# Tuning a minibinder against a Streptomyces maturation protease

The target is the nickel-type superoxide dismutase maturation protease from Streptomyces, or possibly one domain of it.

Target sequence: MVDQGREPTAMFGVAEVTGLSMVPTLLHRDQLLVHYGVEPRAGDVAVLRHPLQQDLLIVKRLVERRDGGWWVLGDNQDAEVTDSRAFGVVPCELVLGRVRARYRPIVAGRQRSIGVVLSWLVSAVRPVLSDRSVSRRLRAR

Starting minibinder, 86 residues: NEAKEELKEDKKTAYNIIKELEKNIKFNEKKLAKLEAKGGSPEDKKAIRKTKFLILILKPVLPMAKVENKIYKAIFKILGIKDENQ

Backbone model:
Amino acid sequence: MVDQGREPTAMFGVAEVTGLSMVPTLLHRDQLLVHYGVEPRAGDVAVLRHPLQQDLLIVKRLVERRDGGWWVLGDNQDAEVTDSRAFGVVPCELVLGRVRARYRPIVAGRQRSIGVVLSWLVSAVRPVLSDRSVSRRLRAR
Amino acid sequence: NEAKEELKEDKKTAYNIIKELEKNIKFNEKKLAKLEAKGGSPEDKKAIRKTKFLILILKPVLPMAKVENKIYKAIFKILGIKDENQ
């Protein structure tokens, strides 16, 4: 996740997914609508600073509170371990914002007509929901 | 029960996000107008593109949030849960 564009800190910004750790919830190159300044809850998908490389932003699901921070896991059960199993608890101050929606860019080869473009814009933006049942299932890992 | 309390929390969150989305759309539309009036430096063009993209994403999310809030209102009415926020 790379683009931190200097938007005003007026509660929302955009970030891009890099990697596969959140498949199928988020795919590589998804654009995320991030809601900053909200209290994190278990089940949220959140943007964080990596606790061992704090200039690196990552996206994980908040599973449970531990010792003044969060245990976070990627949704992709088949991916290489790149979450709290590798780096431990994420302090609360490193949780920057909750992901509210994702925008998925047009894939190459699609037709381009006015009707298709308008239909695509409506379907390309999807909410990213908080889901405690996913957090419970990940916790069992 | 726990399901009712979770529904109350989810409804409150949905209502609050509508207000935040409206504020952010207005803010970014004003920002965009200022940037477009300023001119065509490479930095200004990048800021315009970023601001347009944020507005592009925010605008469809607003009606999604409004629909979600209406769904919670209907669920609360069916279940007989008092609605403390409108």

The site lies mostly on the target's strands, where Phe12, Val14, Leu33, Tyr103 and Val125 offer a largely hydrophobic surface. Binder helix 1 runs from target Arg41 past Phe12 to the loop at Pro8. Helix 2 meets target Phe12 too and covers the rest of the hydrophobic patch.

All structures and outcomes here come from computational prediction, and none has been confirmed by experiment. Every edit changes the binder, and each trial is compared with the working design, the best variant up to that point.

## The surface around target Phe12

Trial 1 makes Ile17→Phe, and predicted affinity rises. Isoleucine rests against target Phe12 and Arg100, while phenylalanine keeps both and also reaches His35. A flat ring probably suits this spot, since aromatic neighbours and arginine all offer broad faces to lie against. Phe17 enters the working design.

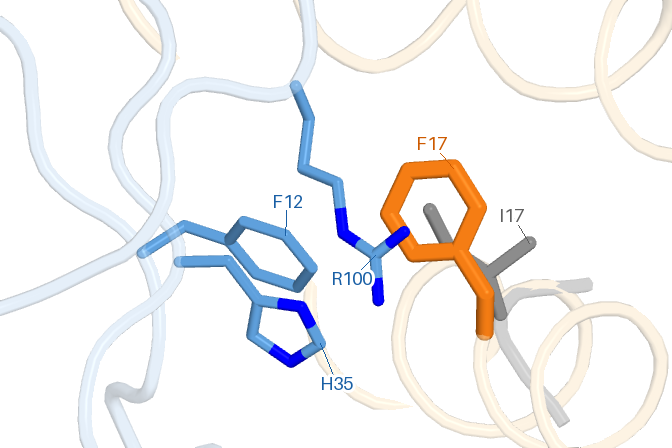
Ile17→Phe, with the old side chain in gray, the new one in orange, and target Phe12, His35 and Arg100 in blue. Dashes in these pictures mark polar contacts in a single prediction; the text counts only contacts that most of the models share.

With Phe17→Gly in trial 2, predicted affinity falls sharply. Glycine has no side chain, so contact with target Phe12 and His35 disappears and Arg100 is only grazed. The binder shifts, and although its Asn24 gains a hydrogen bond to the backbone of target Phe12, that apparently cannot replace the lost packing. Phe17 stays.

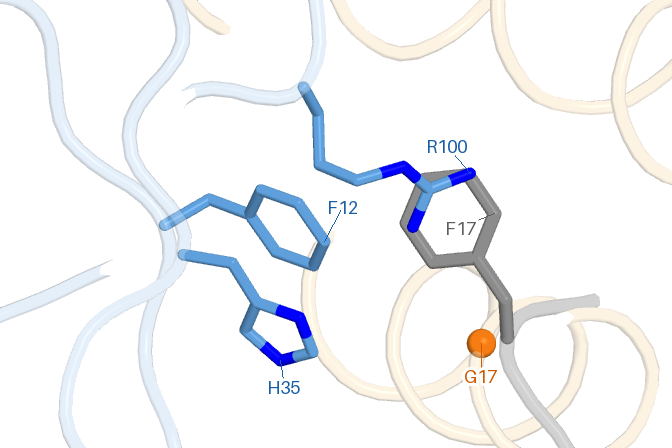
Phe17→Gly beside target Phe12, His35 and Arg100.

Trial 3 combines Phe17→Tyr/Leu58→Met, and the modelled interface improves. Tyrosine holds target Phe12 and Arg100 but drops His35, while methionine meets target Phe12 and Leu33 as leucine does. Binder Glu9 also gains packing against target Arg41, and binder Leu54 against target Val14. Flexible methionine may let the helices settle more closely, but neither edit can be credited separately. Both are carried forward.

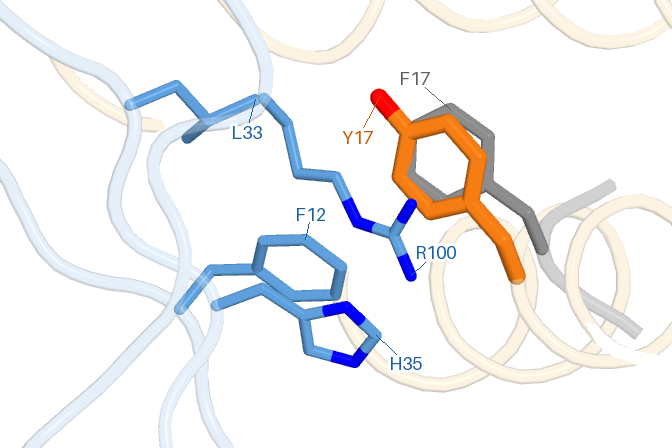
Phe17→Tyr among target Phe12, Leu33, His35 and Arg100.

## Helix 1 toward the target's Pro8 loop

In trial 4, Tyr17→Leu/Phe27→Tyr leaves predicted affinity about the same. Leucine still covers target Phe12 and Arg100. The new tyrosine keeps target Pro8 and adds packing and a hydrogen bond with Glu7. A hydrogen bond that competes with water may be worth little, or the edits may offset each other. Neither is kept.

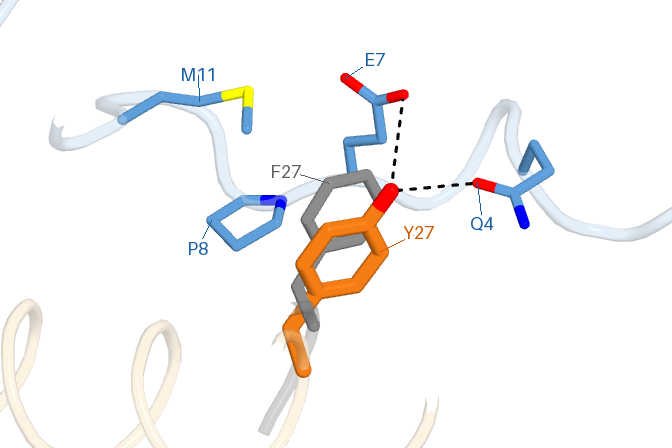
Phe27→Tyr with target Gln4, Glu7, Pro8 and Met11.

Lys34→Arg, in trial 5, makes no appreciable difference to the modelled interface. Neither side chain has a lasting contact with the target, and both are positively charged, so there is probably little for the target to sense. Lys34 remains.

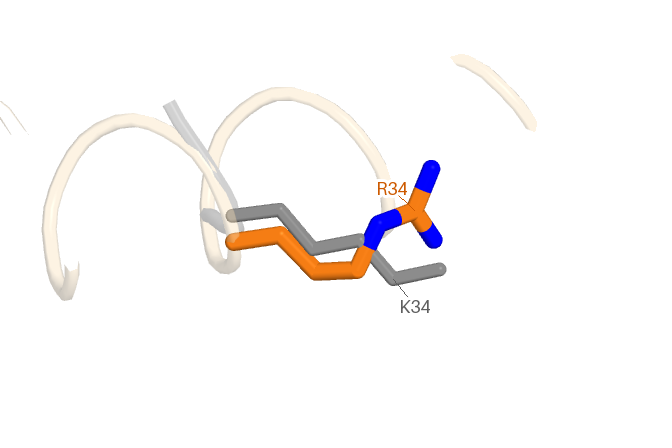
Lys34→Arg on the binder.

## Helix 2 on the strands, and the flanks of helix 1

Trial 6 makes Leu54→Val, and the modelled interface deteriorates badly. Leucine fits against target Phe12, Gly13 and Val14, which valine hardly reaches. Because glycine leaves the strand backbone uncovered, a side chain probably needs leucine's length to fill the space above it. Valine is also less favourable in a helix. The edit is discarded.

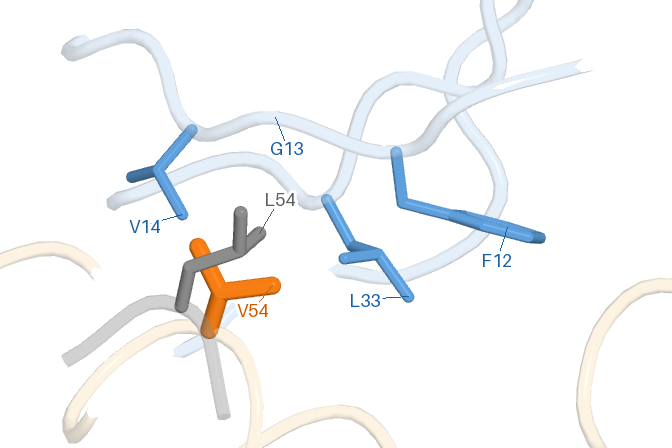
Leu54→Val facing target Phe12, Gly13, Val14 and Leu33.

After Val61→Met/Met64→Leu in trial 7, predicted affinity holds roughly level. Binder position 61 exchanges target Leu33 for Ala101 and Pro127, while position 64 keeps target Pro127 and gives up Val125. This looks like a trade between comparable hydrophobic arrangements, and the working design is unchanged.

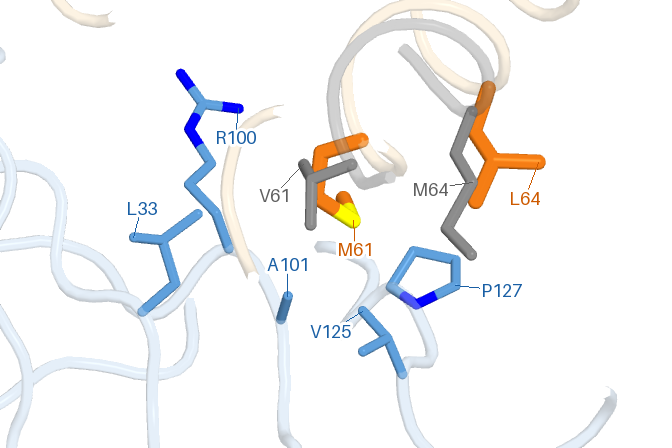
Val61→Met/Met64→Leu near target Leu33, Ala101, Val125 and Pro127.

Trial 8 pairs Phe27→Tyr/Leu54→Trp, and predicted affinity falls steeply. In the working design, position 27 lies on target Pro8 and position 54 on target Phe12 to Val14. The variant cannot be placed reliably, so its contacts are unknown. Since Tyr27 is tolerated in trial 4, the likelier cause is tryptophan crowding the strand. Both edits are dropped.

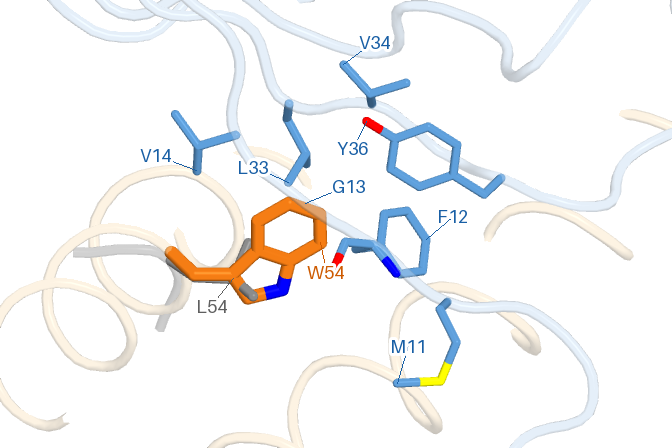
Leu54→Trp laid onto the earlier design's pose, with target residues including Phe12, Gly13, Val14 and Leu33.

With Asp10→Leu/Phe27→Met in trial 9, the modelled interface deteriorates severely. Again the binder's placement is too uncertain to read. Leucine cannot form the salt bridges that aspartate makes with target Arg41 and Arg132, and methionine lacks the ring that rests on target Pro8. Either loss could matter, and neither edit is retained.

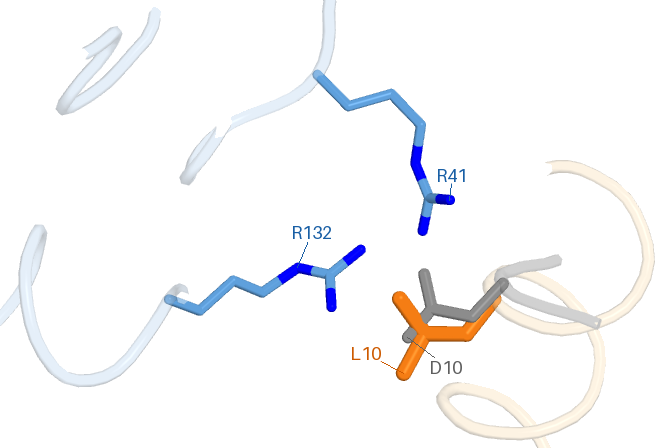
Asp10→Leu laid onto the earlier design's pose, beside target Arg41 and Arg132.

Trial 10 tests Leu54→Phe, and predicted affinity falls a long way. The ring touches target Phe12, Val14 and now Leu33, but leaves Gly13, and neighbouring binder Phe53 loses target Val14. Taken with valine and tryptophan, this suggests a closely sized space that a shorter side chain underfills and an aromatic one disturbs. Leu54 stays.

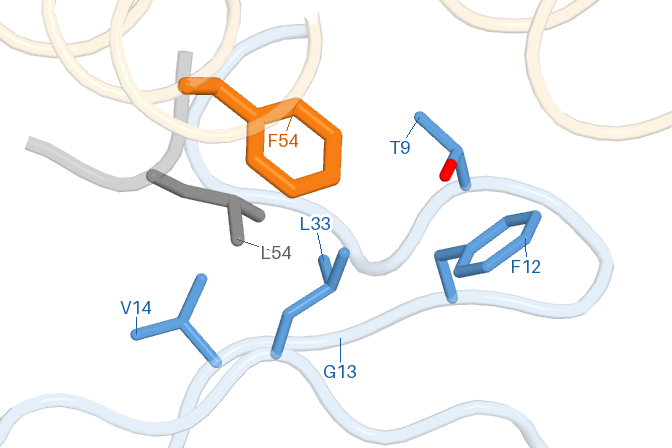
Leu54→Phe with target Thr9, Phe12, Gly13, Val14 and Leu33.

## The edges of the site

Pro60→Thr is the edit in trial 11, and predicted affinity rises. Both residues sit against target Val125, and the contact gained is elsewhere, between binder Glu20 and target Ala10. Proline cannot donate a backbone hydrogen bond and tends to bend a helix, so its removal may help the whole binder seat. Thr60 joins the working design.

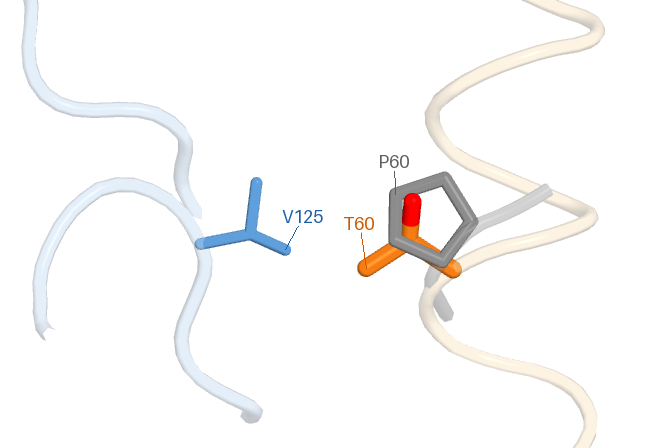
Pro60→Thr next to target Val125.

Trial 12 repeats Lys34→Arg on this new background, and predicted affinity is essentially unchanged. As before, neither lysine nor arginine engages the target consistently, and the lysine is kept.

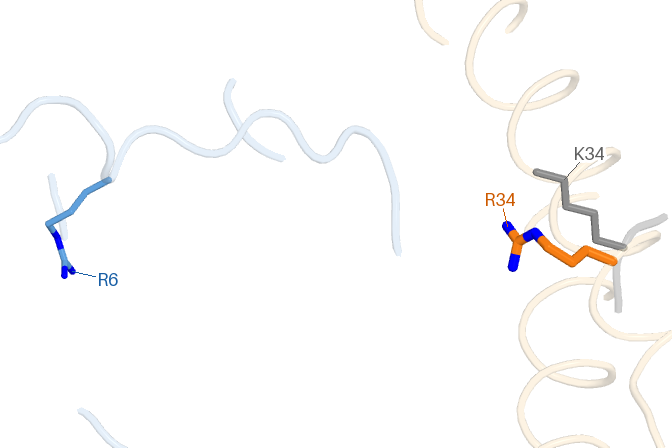
Lys34→Arg with target Arg6.

In trial 13, Asp10→Glu/Tyr17→Leu makes the modelled interface deteriorate. Glutamate keeps the salt bridge to target Arg41 but loses the one to Arg132, while leucine retains target Phe12 and Arg100. Binder Glu6, Glu9 and Glu20 also lose their packing against target Arg132, Arg41 and Ala10, respectively. Given Leu17's tolerance in trial 4, the longer acid is the likelier cause, though it is not tested alone. Neither edit is adopted.

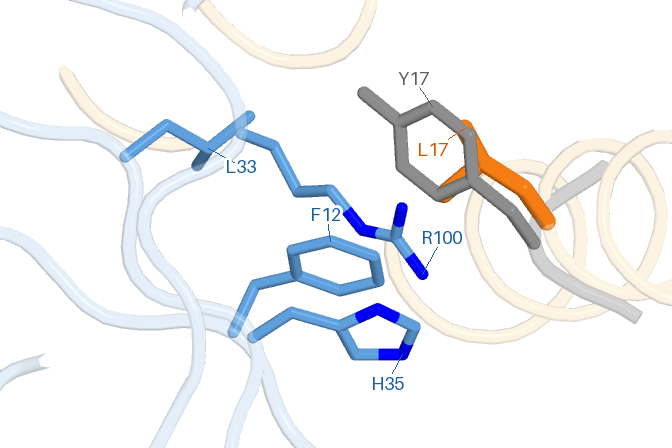
Tyr17→Leu among target Phe12, Leu33, His35 and Arg100.

## The strands around target Leu33

Trial 14 applies Tyr17→Leu/Ile57→Phe, with little change in predicted affinity. Leucine again preserves contact with target Phe12 and Arg100. At position 57, isoleucine meets target Leu33 and Tyr103, whereas phenylalanine also spreads over Gln31, Leu32, Ala101, Arg102 and Val125. Either the wider footprint adds little or losing the ring at 17 cancels it. The working design stands.

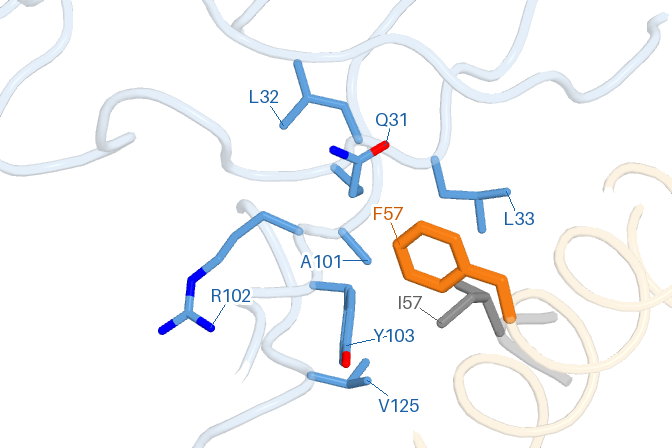
Ile57→Phe with target Gln31 to Leu33, Ala101 to Tyr103, and Val125.

Under Met58→Phe in trial 15, the modelled interface deteriorates greatly. Both side chains contact target Phe12 and Leu33, but the effects show on helix 1: binder Asn24 loses its hydrogen bonds to the backbone of target Ala10 and Phe12, and binder Glu20 leaves target Ala10. The rigid ring may wedge that helix away, which illustrates why an edit's own contacts can mislead. Met58 is retained.

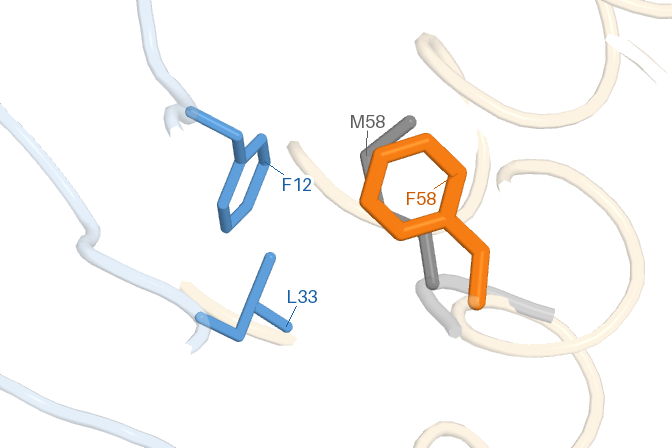
Met58→Phe beside target Phe12 and Leu33.

Trial 16 brings Glu20→Asp/Ile57→Phe, and the modelled interface improves. Aspartate keeps glutamate's packing with target Ala10, Phe12 and His35, along with the hydrogen bond to His35. Phenylalanine extends beyond target Leu33 and Tyr103 to Gln31, Leu32, Ala101 and Arg102. Binder Asn24 picks up target Met11, while binder Glu6 loses packing against target Arg132.

The ring may pay off when binder Tyr17 is present, or the shorter acid may hold the same partners with less flexibility to give up. The trials do not separate these explanations, and both edits go forward.

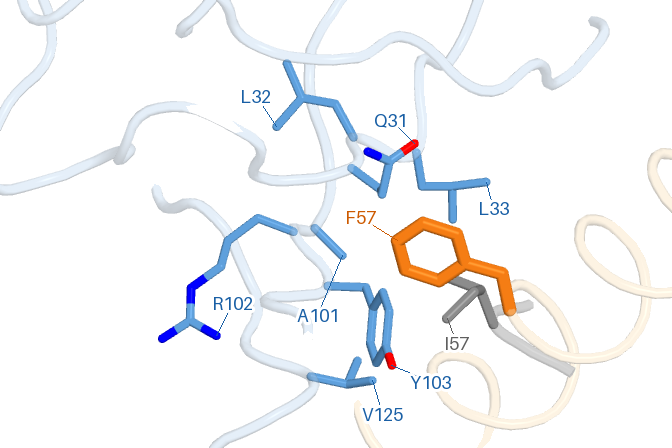
Ile57→Phe amid target Gln31, Leu32, Leu33, Ala101, Arg102, Tyr103 and Val125.

## Along helix 1, from target Pro8 to Arg41

With Lys23→Met in trial 17, the modelled interface is much as before. Lysine and methionine each only brush target Pro8, so a more hydrophobic side chain probably finds little surface to bury. Lys23 stays.

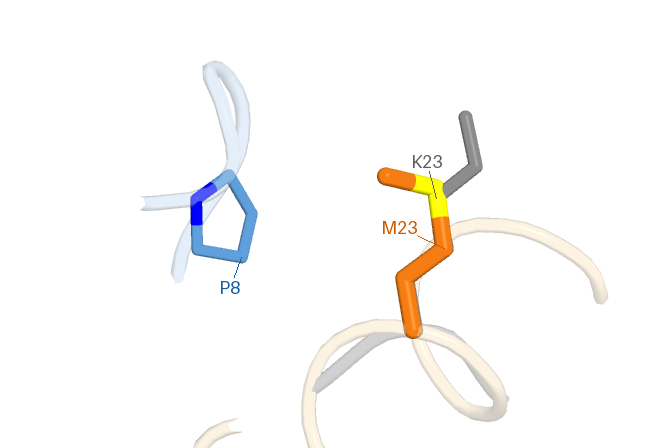
Lys23→Met near target Pro8.

Trial 18 makes Thr13→Val/Tyr17→Phe, and predicted affinity scarcely moves. Threonine skims target Arg41, Arg98 and Arg100, while valine settles against Arg41. Phenylalanine matches tyrosine's contacts with target Phe12, His35 and Arg100, and binder Phe57 gains target Val125. Unless the edits compensate for each other, the tyrosine hydroxyl seems dispensable. Neither is carried forward.

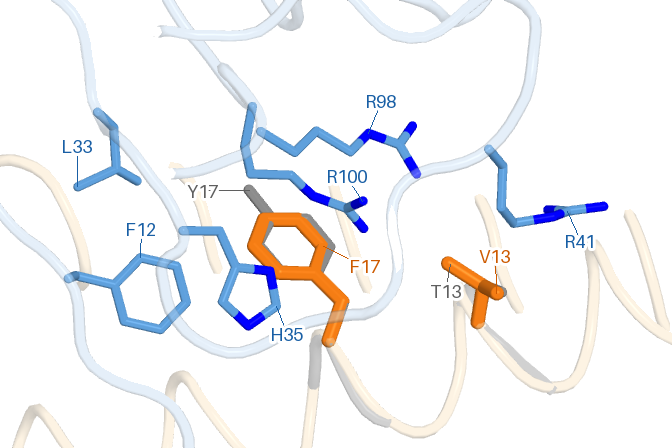
Thr13→Val/Tyr17→Phe with target Phe12, Leu33, His35, Arg41, Arg98 and Arg100.

## The whole interface

The best design overall comes from trial 16. It differs from the start by Ile17→Tyr/Glu20→Asp/Ile57→Phe/Leu58→Met/Pro60→Thr, with far higher predicted affinity and a confidently modelled interface.

Final sequence: NEAKEELKEDKKTAYNYIKDLEKNIKFNEKKLAKLEAKGGSPEDKKAIRKTKFLILFMKTVLPMAKVENKIYKAIFKILGIKDENQ

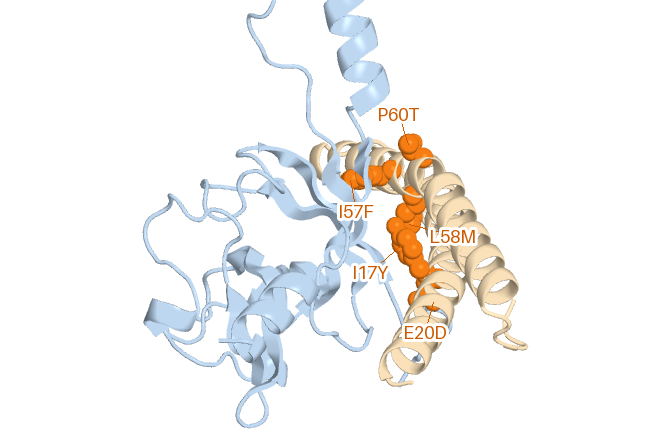
The final complex, with the target in pale blue, the binder in pale orange and the side chains that differ from the start as orange spheres.

The predictions favor a binder that surrounds target Phe12 and Leu33 with well-fitted hydrophobic side chains. Binder position 17 needs bulk, with an aromatic ring doing well and glycine very poorly. Position 54 prefers leucine to valine or an aromatic residue, and position 58 accepts flexible methionine far better than phenylalanine. There is room for a ring at 57, favored in combination with binder Tyr17 and Asp20, and threonine is preferred to proline at 60.

Around this core, the favored design keeps binder Asp10 paired with target Arg41 and Arg132, binder Asp20 hydrogen-bonded to target His35, binder Asn24 bonded to the target backbone, and binder Phe27 on target Pro8, though their individual contributions are not isolated. The edits tried at binder positions 23 and 34 offer no predicted gain. The changes to avoid are those that hollow out or overfill the packing around target Phe12, or that disturb the polar contacts of helix 1.